A nanobody against a LysR family regulator, one substitution at a time

The target, a LysR family helix-turn-helix regulatory protein from Qipengyuania nanhaisediminis (possibly a single domain of it): MSKKRMETLRLIQLSAFVAAAEKGSVTEAARELGVHRSNVSRYIMDLEDWLSRPLTTDDVPLELTVYGRQFLPIAQQVIELLNDARASLPAAGQ

The starting nanobody: QVQLVESGGGLVQPGGSLRLSCAASGFTFSDASMNWYRQVPGQGLEWVTSILRLGLTLYADSVKGRFTVSRDNPKSTVSLQMNSLKPEDTGVYYCMARRGLFPPEYHWGQGTQVTVSS

Predicted starting complex, target first:
């Protein structure tokens, strides 16, 4: 039986989606993340490919699909947990 | 307007229990992580516990096994059950809501006094 192929999920893809959703704008998300707008668009597309579901529409202002509204709180909690975990780690050599 | 109102504080003997409540309004409660902090006399503000938006709980080592945090999203409340209370648990307990990540927004309640006297 062949081993199931692992798809790569990158944290920047989650961050791009969450920032775009919170800002209501890919352009504002790009400013917040310090990257080009085209990178935010690509990160979101890659996340949608990983989920096999569209998360955003092409509308201006940015709108979420039903899948985007369902996934957003999950993505937020993942990022939040990692940020909190990093902050709680002891300093190196302690 | 965002409001957080703590209640349930009081005077209790060591080993006793209290249940704190925090009622939230003015935002979508399910979008926020909810947190309890305490101001202990003669010390700074101390993180006590968090309950994240999907219900994951985190506790400071000093309260693990004694305190339980919970949330009721339909009622827009977070609760803190405090058991086996010690004099060092004395302080003003604050509810704090954290909204968003890019950037985060923080909202604080006014606090409720908990006194554990021997």
């Amino acid at each position: 039986m062949s081993k199931k192929r692992m798809e790569t999920l990158r944290l920047i893809q989650l961050s791009a989606f969450v920032a775009a959703a919170e800002k209501g704008s890919v352009t504002e998300a790009a400013r917040e993340l310090g990257v080009h707008r085209s990178n935010v668009s690509r990160y979101i597309m890659d996340l949608e490919d990983w989920l096999s579901r569209p998360l955003t529409t092409d509308d201006v202002p940015l709108e979420l699909t039903v899948y985007g509204r369902q996934f957003l709180p999950i993505a937020q909690q993942v990022i939040e947990l990692l940020n909190d975990a990093r902050a709680s780690l002891p300093a190196a050599g302690q | 307007q965002v409001q957080l109102v703590e209640s349930g504080g009081g005077l209790v003997q060591p080993g006793g229990s209290l249940r704190l409540s925090c009622a939230a309004s003015g935002f979508t409660f399910s979008d926020a992580s909810m947190n309890w902090y305490r101001q202990v006399p003669g010390q700074g503000l101390e993180w006590v516990t968090s309950i994240l938006r999907l219900g994951l709980t985190l506790y400071a080592d000093s309260v693990k096994g004694r305190f339980t945090v919970s949330r009721d999203n339909p009622k827009s409340t977070v609760s803190l059950q405090m058991n086996s209370l010690k004099p060092e648990d004395t302080g003003v307990y604050y509810c704090m809501a954290r909204r968003g990540l890019f950037p985060p927004e923080y909202h604080w309640g006014q606090g409720t006094q908990v006194t554990v006297s021997s």

The site lay on the target's helices. The binder's CDR2 rested along the target stretch from P73 to L81, while CDR3 reached toward the target's V18, E22, L33 and I79. Nearby, the binder's S33 in CDR1 hydrogen-bonded to target E80, and its R98 in CDR3 formed salt bridges with E80 and D84.

All structures and binding outcomes here came from computation, not measurement. Each round made one substitution in the reference, meaning the best design up to that point. Residues are numbered sequentially along each chain, not by an antibody scheme.

Round 1. L58Q changed a CDR2 leucine that only grazed the target's D84. The variant was a better predicted binder and became the reference. Q58 lightly touched target L81 and D84, while the binder's L52 stopped packing against E80. A polar amide may suit this acidic edge better than leucine, though such faint contacts don't really explain the gain.

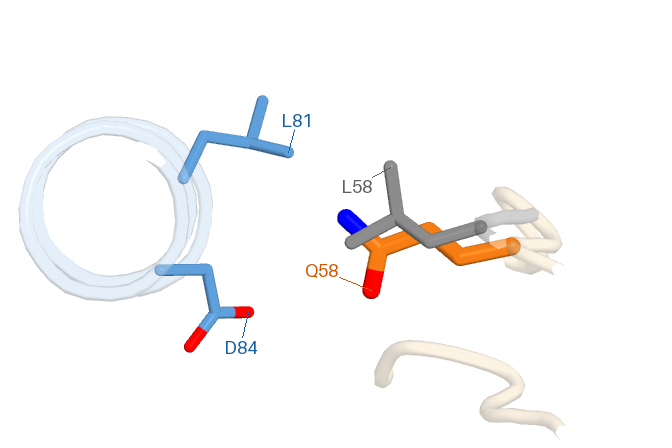
L58Q beside target L81 and D84, with the old side chain in gray, the new one in orange and target residues in blue. Dashes in these pictures mark polar contacts in a single prediction; the text goes by what most predictions agree on, which may be fewer bonds.

Round 2. L56N put asparagine in place of a CDR2 leucine that rested on target L81. The result was expected to be a much weaker binder, and it could not be placed reliably on the target. A small polar side chain probably makes a poor partner for the hydrophobic L81.

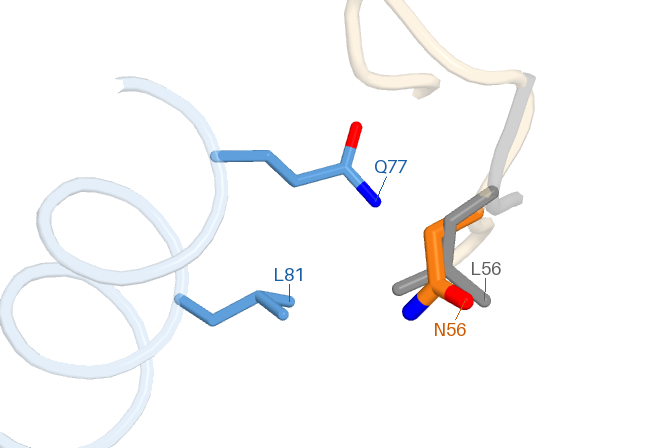
L56N with target Q77 and L81.

Round 3. R53I replaced a CDR2 arginine that lay against target P73 and Q76 and formed a salt bridge with E80. This made a far poorer predicted binder, with no dependable binding geometry. Isoleucine is short, branched and uncharged, so it plausibly lacked both the reach and the polarity for a spot near an acid.

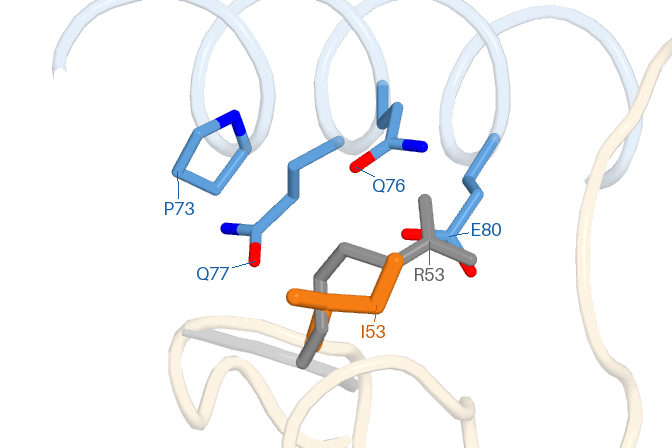
R53I with target P73, Q76, Q77 and E80.

Round 4. L54R altered the CDR2 leucine that nestled against target P73, I74 and Q77, its backbone hydrogen-bonded to Q77. The variant was expected to be a far weaker binder. Its position on the target was uncertain, but a long, charged side chain seems a poor match for this compact, largely nonpolar patch.

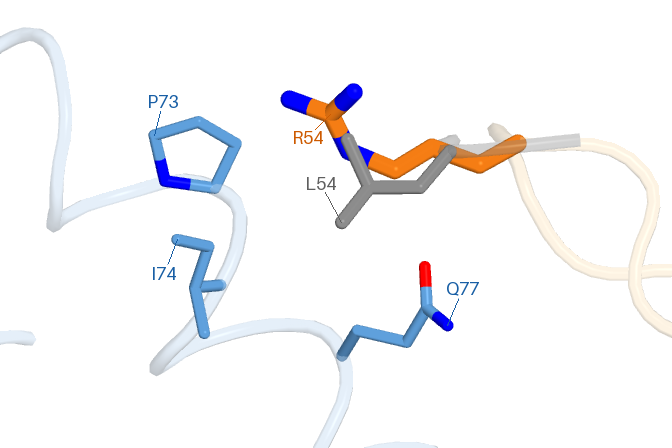
L54R with target P73, I74 and Q77.

Round 5. L54M put methionine at the same spot, where leucine covered target P73, I74 and Q77. It too was a much poorer predicted binder, and no trustworthy complex emerged. Since methionine is also hydrophobic, the patch may depend on leucine's branched shape as well as its greasiness.

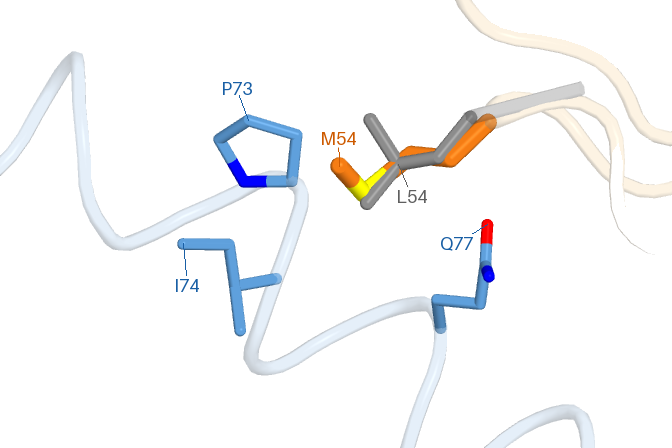
L54M with target P73, I74 and Q77.

Round 6. P103A changed a CDR3 proline that just brushed the target's K23 and E32. The alanine version was expected to be a much weaker binder and had no reliable placement. Those slight contacts hardly account for so large a loss. Proline restricts the backbone, however, and may have held the neighbouring binder residues L101 and F102 in position.

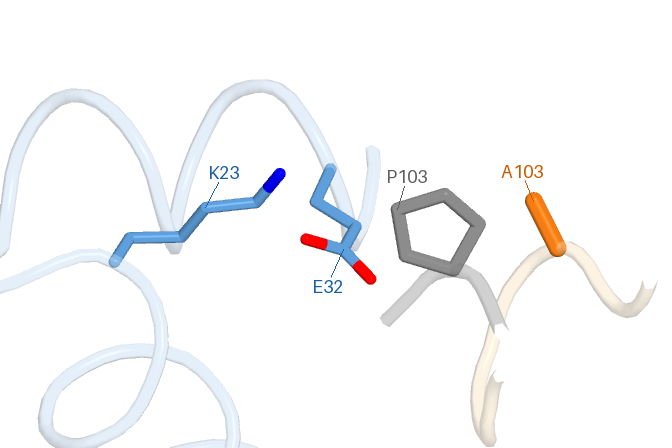
P103A with target K23 and E32.

Round 7. F102Q replaced the CDR3 phenylalanine whose ring sat among target S15, V18, A19, E32, L33 and I79, and whose backbone hydrogen-bonded to E22. The outcome was a far poorer predicted binder, with no convincing bound arrangement. Glutamine probably could not stand in for a flat, nonpolar ring in this mostly hydrophobic pocket.

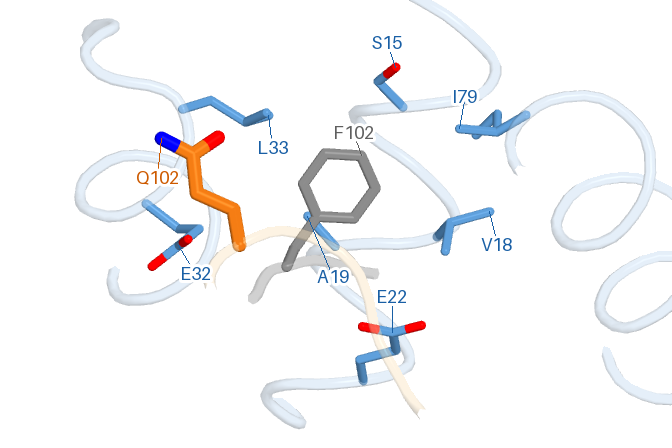
F102Q laid onto the earlier design's pose, with target S15, V18, A19, E22, E32, L33 and I79.

Round 8. P103V substituted valine for the proline that skimmed target K23 and E32. The variant was expected to be a weaker binder. V103 grazed only E32, and contacts shifted elsewhere. The binder's W47 met target S88, its S50 hydrogen-bonded to D84, and its L52 regained E80. Meanwhile, L52 lost target Q77, R53 lost Q76 and L54 lost I74. Such distant changes suggest that the proline helped set how the whole nanobody sat.

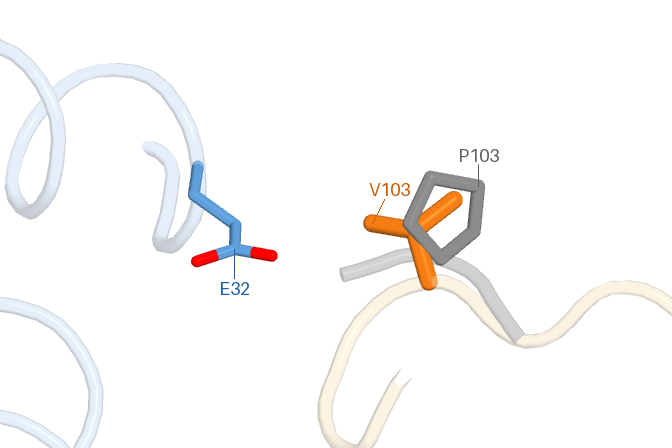
P103V with target E32, the old binder laid onto the new pose.

Round 9. L101M changed a CDR3 leucine that leaned on target Q76, I79 and E80, with a backbone hydrogen bond to E22. This gave a poorer predicted binder. M101 kept that bond and its contacts with Q76 and E80, and it reached target V18, but both it and the binder's F102 lost touch with I79. Leaving that hydrophobic residue less covered may have cost more than V18 repaid.

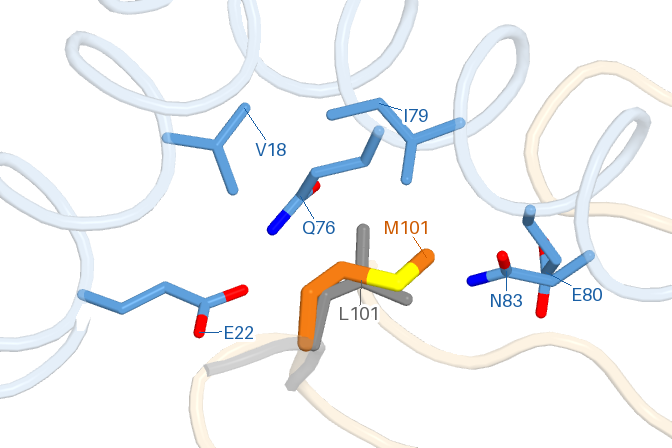
L101M with target V18, E22, Q76, I79, E80 and N83.

Round 10. F102W enlarged the ring that occupied the target pocket around V18, A19, L33 and I79. The tryptophan variant was expected to be a far weaker binder, and how it would dock remained unclear. Being aromatic was apparently not enough, perhaps because the pocket had no room for a larger ring system.

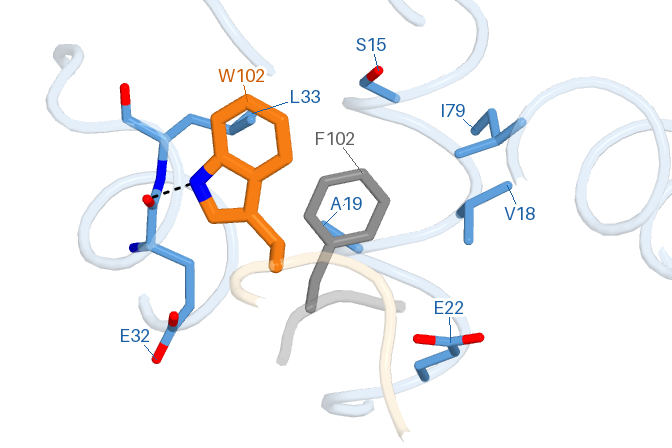
F102W with target S15, V18, A19, E22, E32, L33 and I79.

Round 11. F102R swapped the same pocket-filling phenylalanine for arginine. The design was a much poorer predicted binder, again without a credible complex. Although the target's acidic E22 and E32 lay close by, the pocket's nonpolar lining would probably make a charge costly to bury.

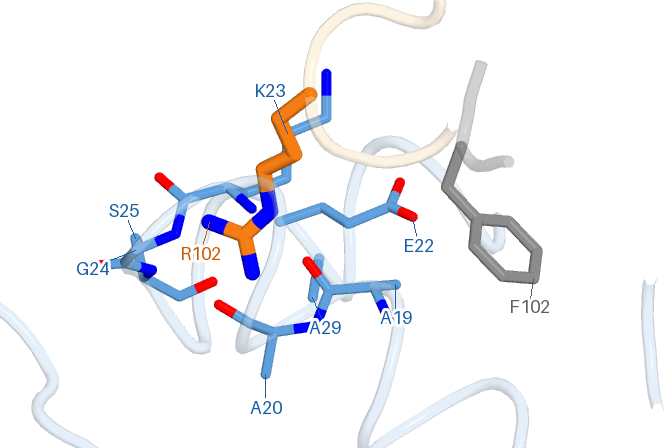
F102R laid onto the earlier design's pose, with target A19, A20, E22, K23, G24, S25 and A29.

Round 12. L52Y replaced a CDR2 leucine that sat against target Q77 and L81. The variant was expected to be a stronger binder and took over as the reference, retaining Q58. Y52 kept both contacts, added packing against target E80 and hydrogen-bonded to D84. Tyrosine likely suited this mixed surface because its ring could lie along the helix while its hydroxyl reached the acid.

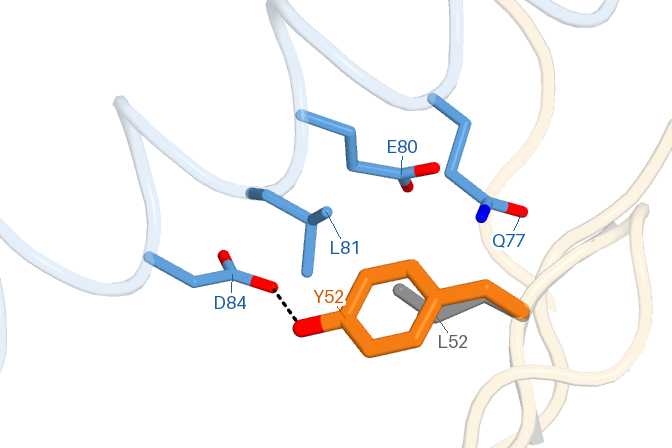
L52Y with target Q77, E80, L81 and D84.

Round 13. P103N introduced asparagine where proline made glancing contact with target K23 and E32. A far poorer predicted binder resulted. N103 only brushed target E22 and K23, forming no hydrogen bond to either. As before, losing proline's hold on the loop is a likelier cause than these minor contact changes.

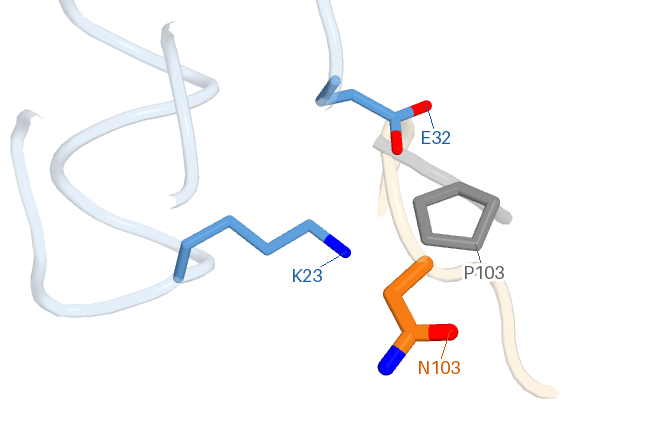
P103N with target K23 and E32.

Round 14. L101N put a polar side chain in place of the leucine touching target Q76, I79 and E80. It was expected to bind about as well as the reference, and was not carried forward. N101 preserved the backbone bond to E22 and the contact with I79. It gave up packing on Q76 and E80 but hydrogen-bonded to the Q76 backbone, and the binder's R53 also gained a hydrogen bond to Q76. The new bonds may have offset the lost packing.

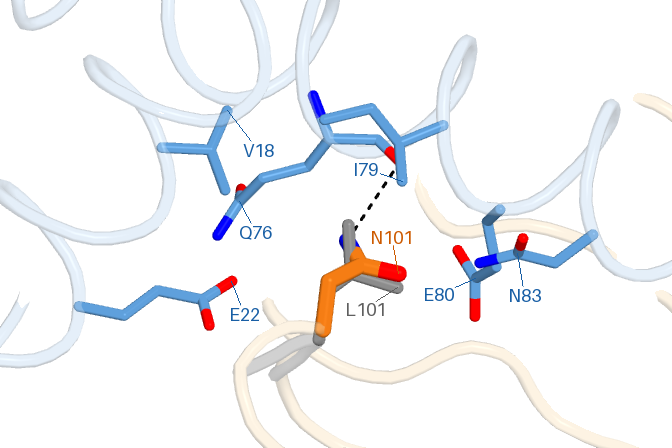
L101N with target V18, E22, Q76, I79, E80 and N83.

Round 15. R53K exchanged the arginine spanning target P73, Q76 and E80 for lysine. Predicted binding was essentially unchanged, and the reference kept its arginine. K53 touched only P73, so the salt bridge to E80 appeared dispensable. Set beside the isoleucine result, this suggests that a long, positively charged side chain mattered more than that particular pairing.

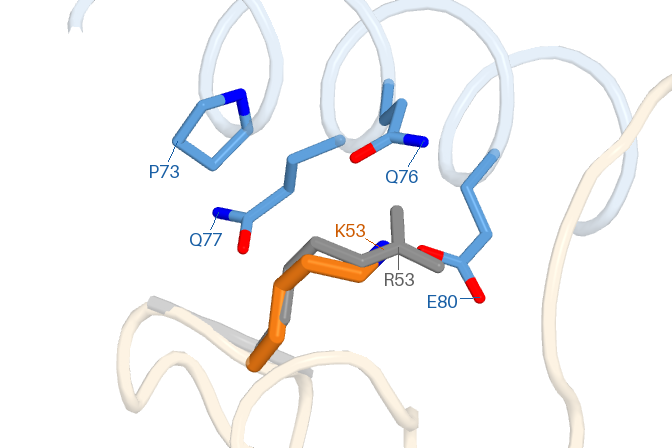
R53K with target P73, Q76, Q77 and E80.

Round 16. Y52E replaced the tyrosine that lay on target Q77, E80 and L81 and hydrogen-bonded to D84. The variant was expected to be a much weaker binder, with no well-defined position on the target. Glutamate would remove the ring's packing and bring a negative charge near E80 and D84, which would probably repel it.

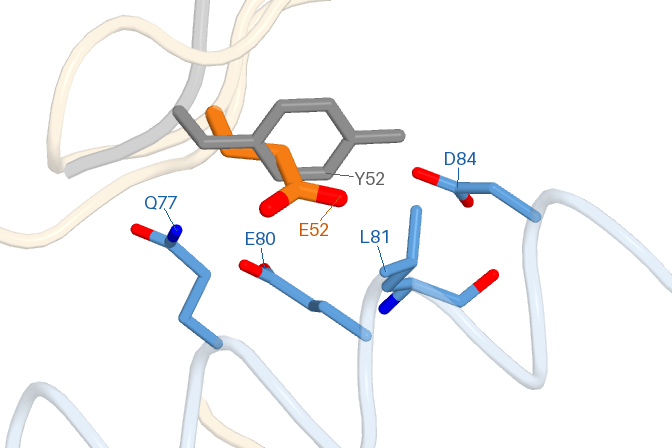
Y52E with target Q77, E80, L81 and D84.

Round 17. P103R placed arginine at the proline that lightly touched target K23 and E32. This was a far poorer predicted binder. R103 ended up close to the similarly charged K23. Repulsion may have contributed, but uncharged replacements had also lost ground, so the missing proline was the more plausible common cause.

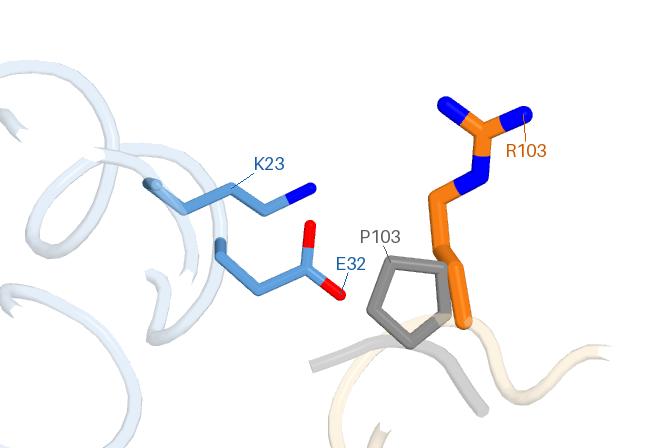
P103R with target K23 and E32.

Round 18. L101I changed the branching of the leucine that rested on target Q76, I79 and E80 and bonded through its backbone to E22. The variant was a better predicted binder and became the reference. I101 kept all of these contacts and added target V18. Unlike methionine, it reached V18 without giving up I79, which probably explains the gain.

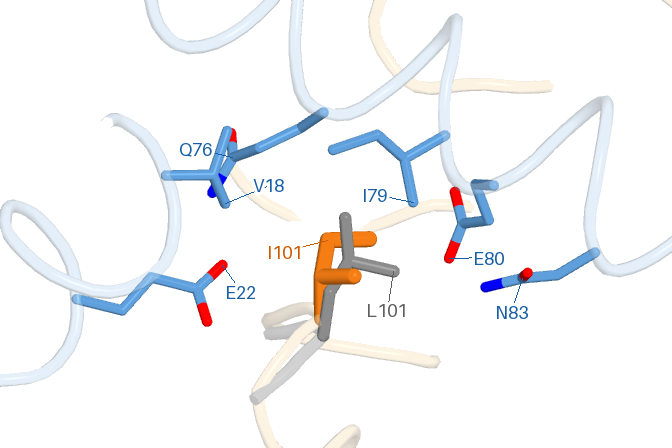
L101I with target V18, E22, Q76, I79, E80 and N83.

The best design overall carried L58Q, L52Y and L101I. It was expected to be a far stronger binder than the starting nanobody, and its interface was modelled with confidence.

The final sequence: QVQLVESGGGLVQPGGSLRLSCAASGFTFSDASMNWYRQVPGQGLEWVTSIYRLGLTQYADSVKGRFTVSRDNPKSTVSLQMNSLKPEDTGVYYCMARRGIFPPEYHWGQGTQVTVSS

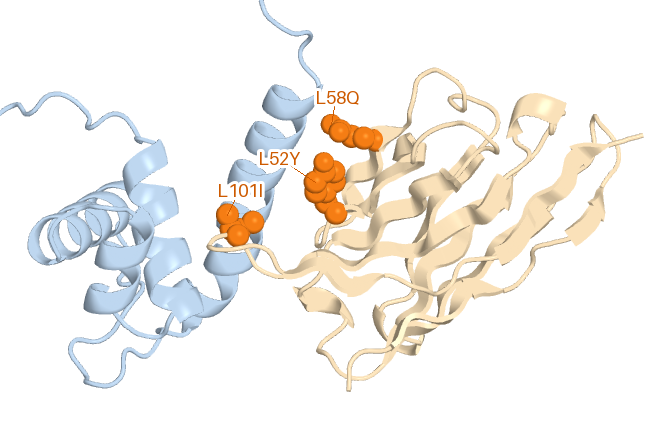
The whole final complex, with the target in pale blue, the binder in pale orange and the side chains that differ from the start as orange spheres.

Against this target, the predictions favor a closely fitted CDR3. Binder position 102 did best with phenylalanine in the pocket around target V18, A19, L33 and I79, and position 101 with isoleucine covering both V18 and I79. The backbones of both residues hydrogen-bonded to target E22. Proline was preferred at 103 despite its minimal contact, probably because it shaped the loop.

In CDR2, the predictions favor leucine at 54 against target P73 and I74, leucine at 56 against L81, and arginine or lysine at 53. Tyrosine at 52 combined packing with a hydrogen bond to target D84, and glutamine outdid leucine at the peripheral position 58. The binder's S33 and R98 still engaged the acidic E80, and R98 also D84, though neither binder residue was varied.

The predictions argue against a negative charge at binder position 52, a short hydrophobic residue at 53 and a small polar one at 56. They also disfavor losing contact with target I79, and replacing the binder's L54, F102 or P103, where even the chemically similar L54M and F102W fared badly.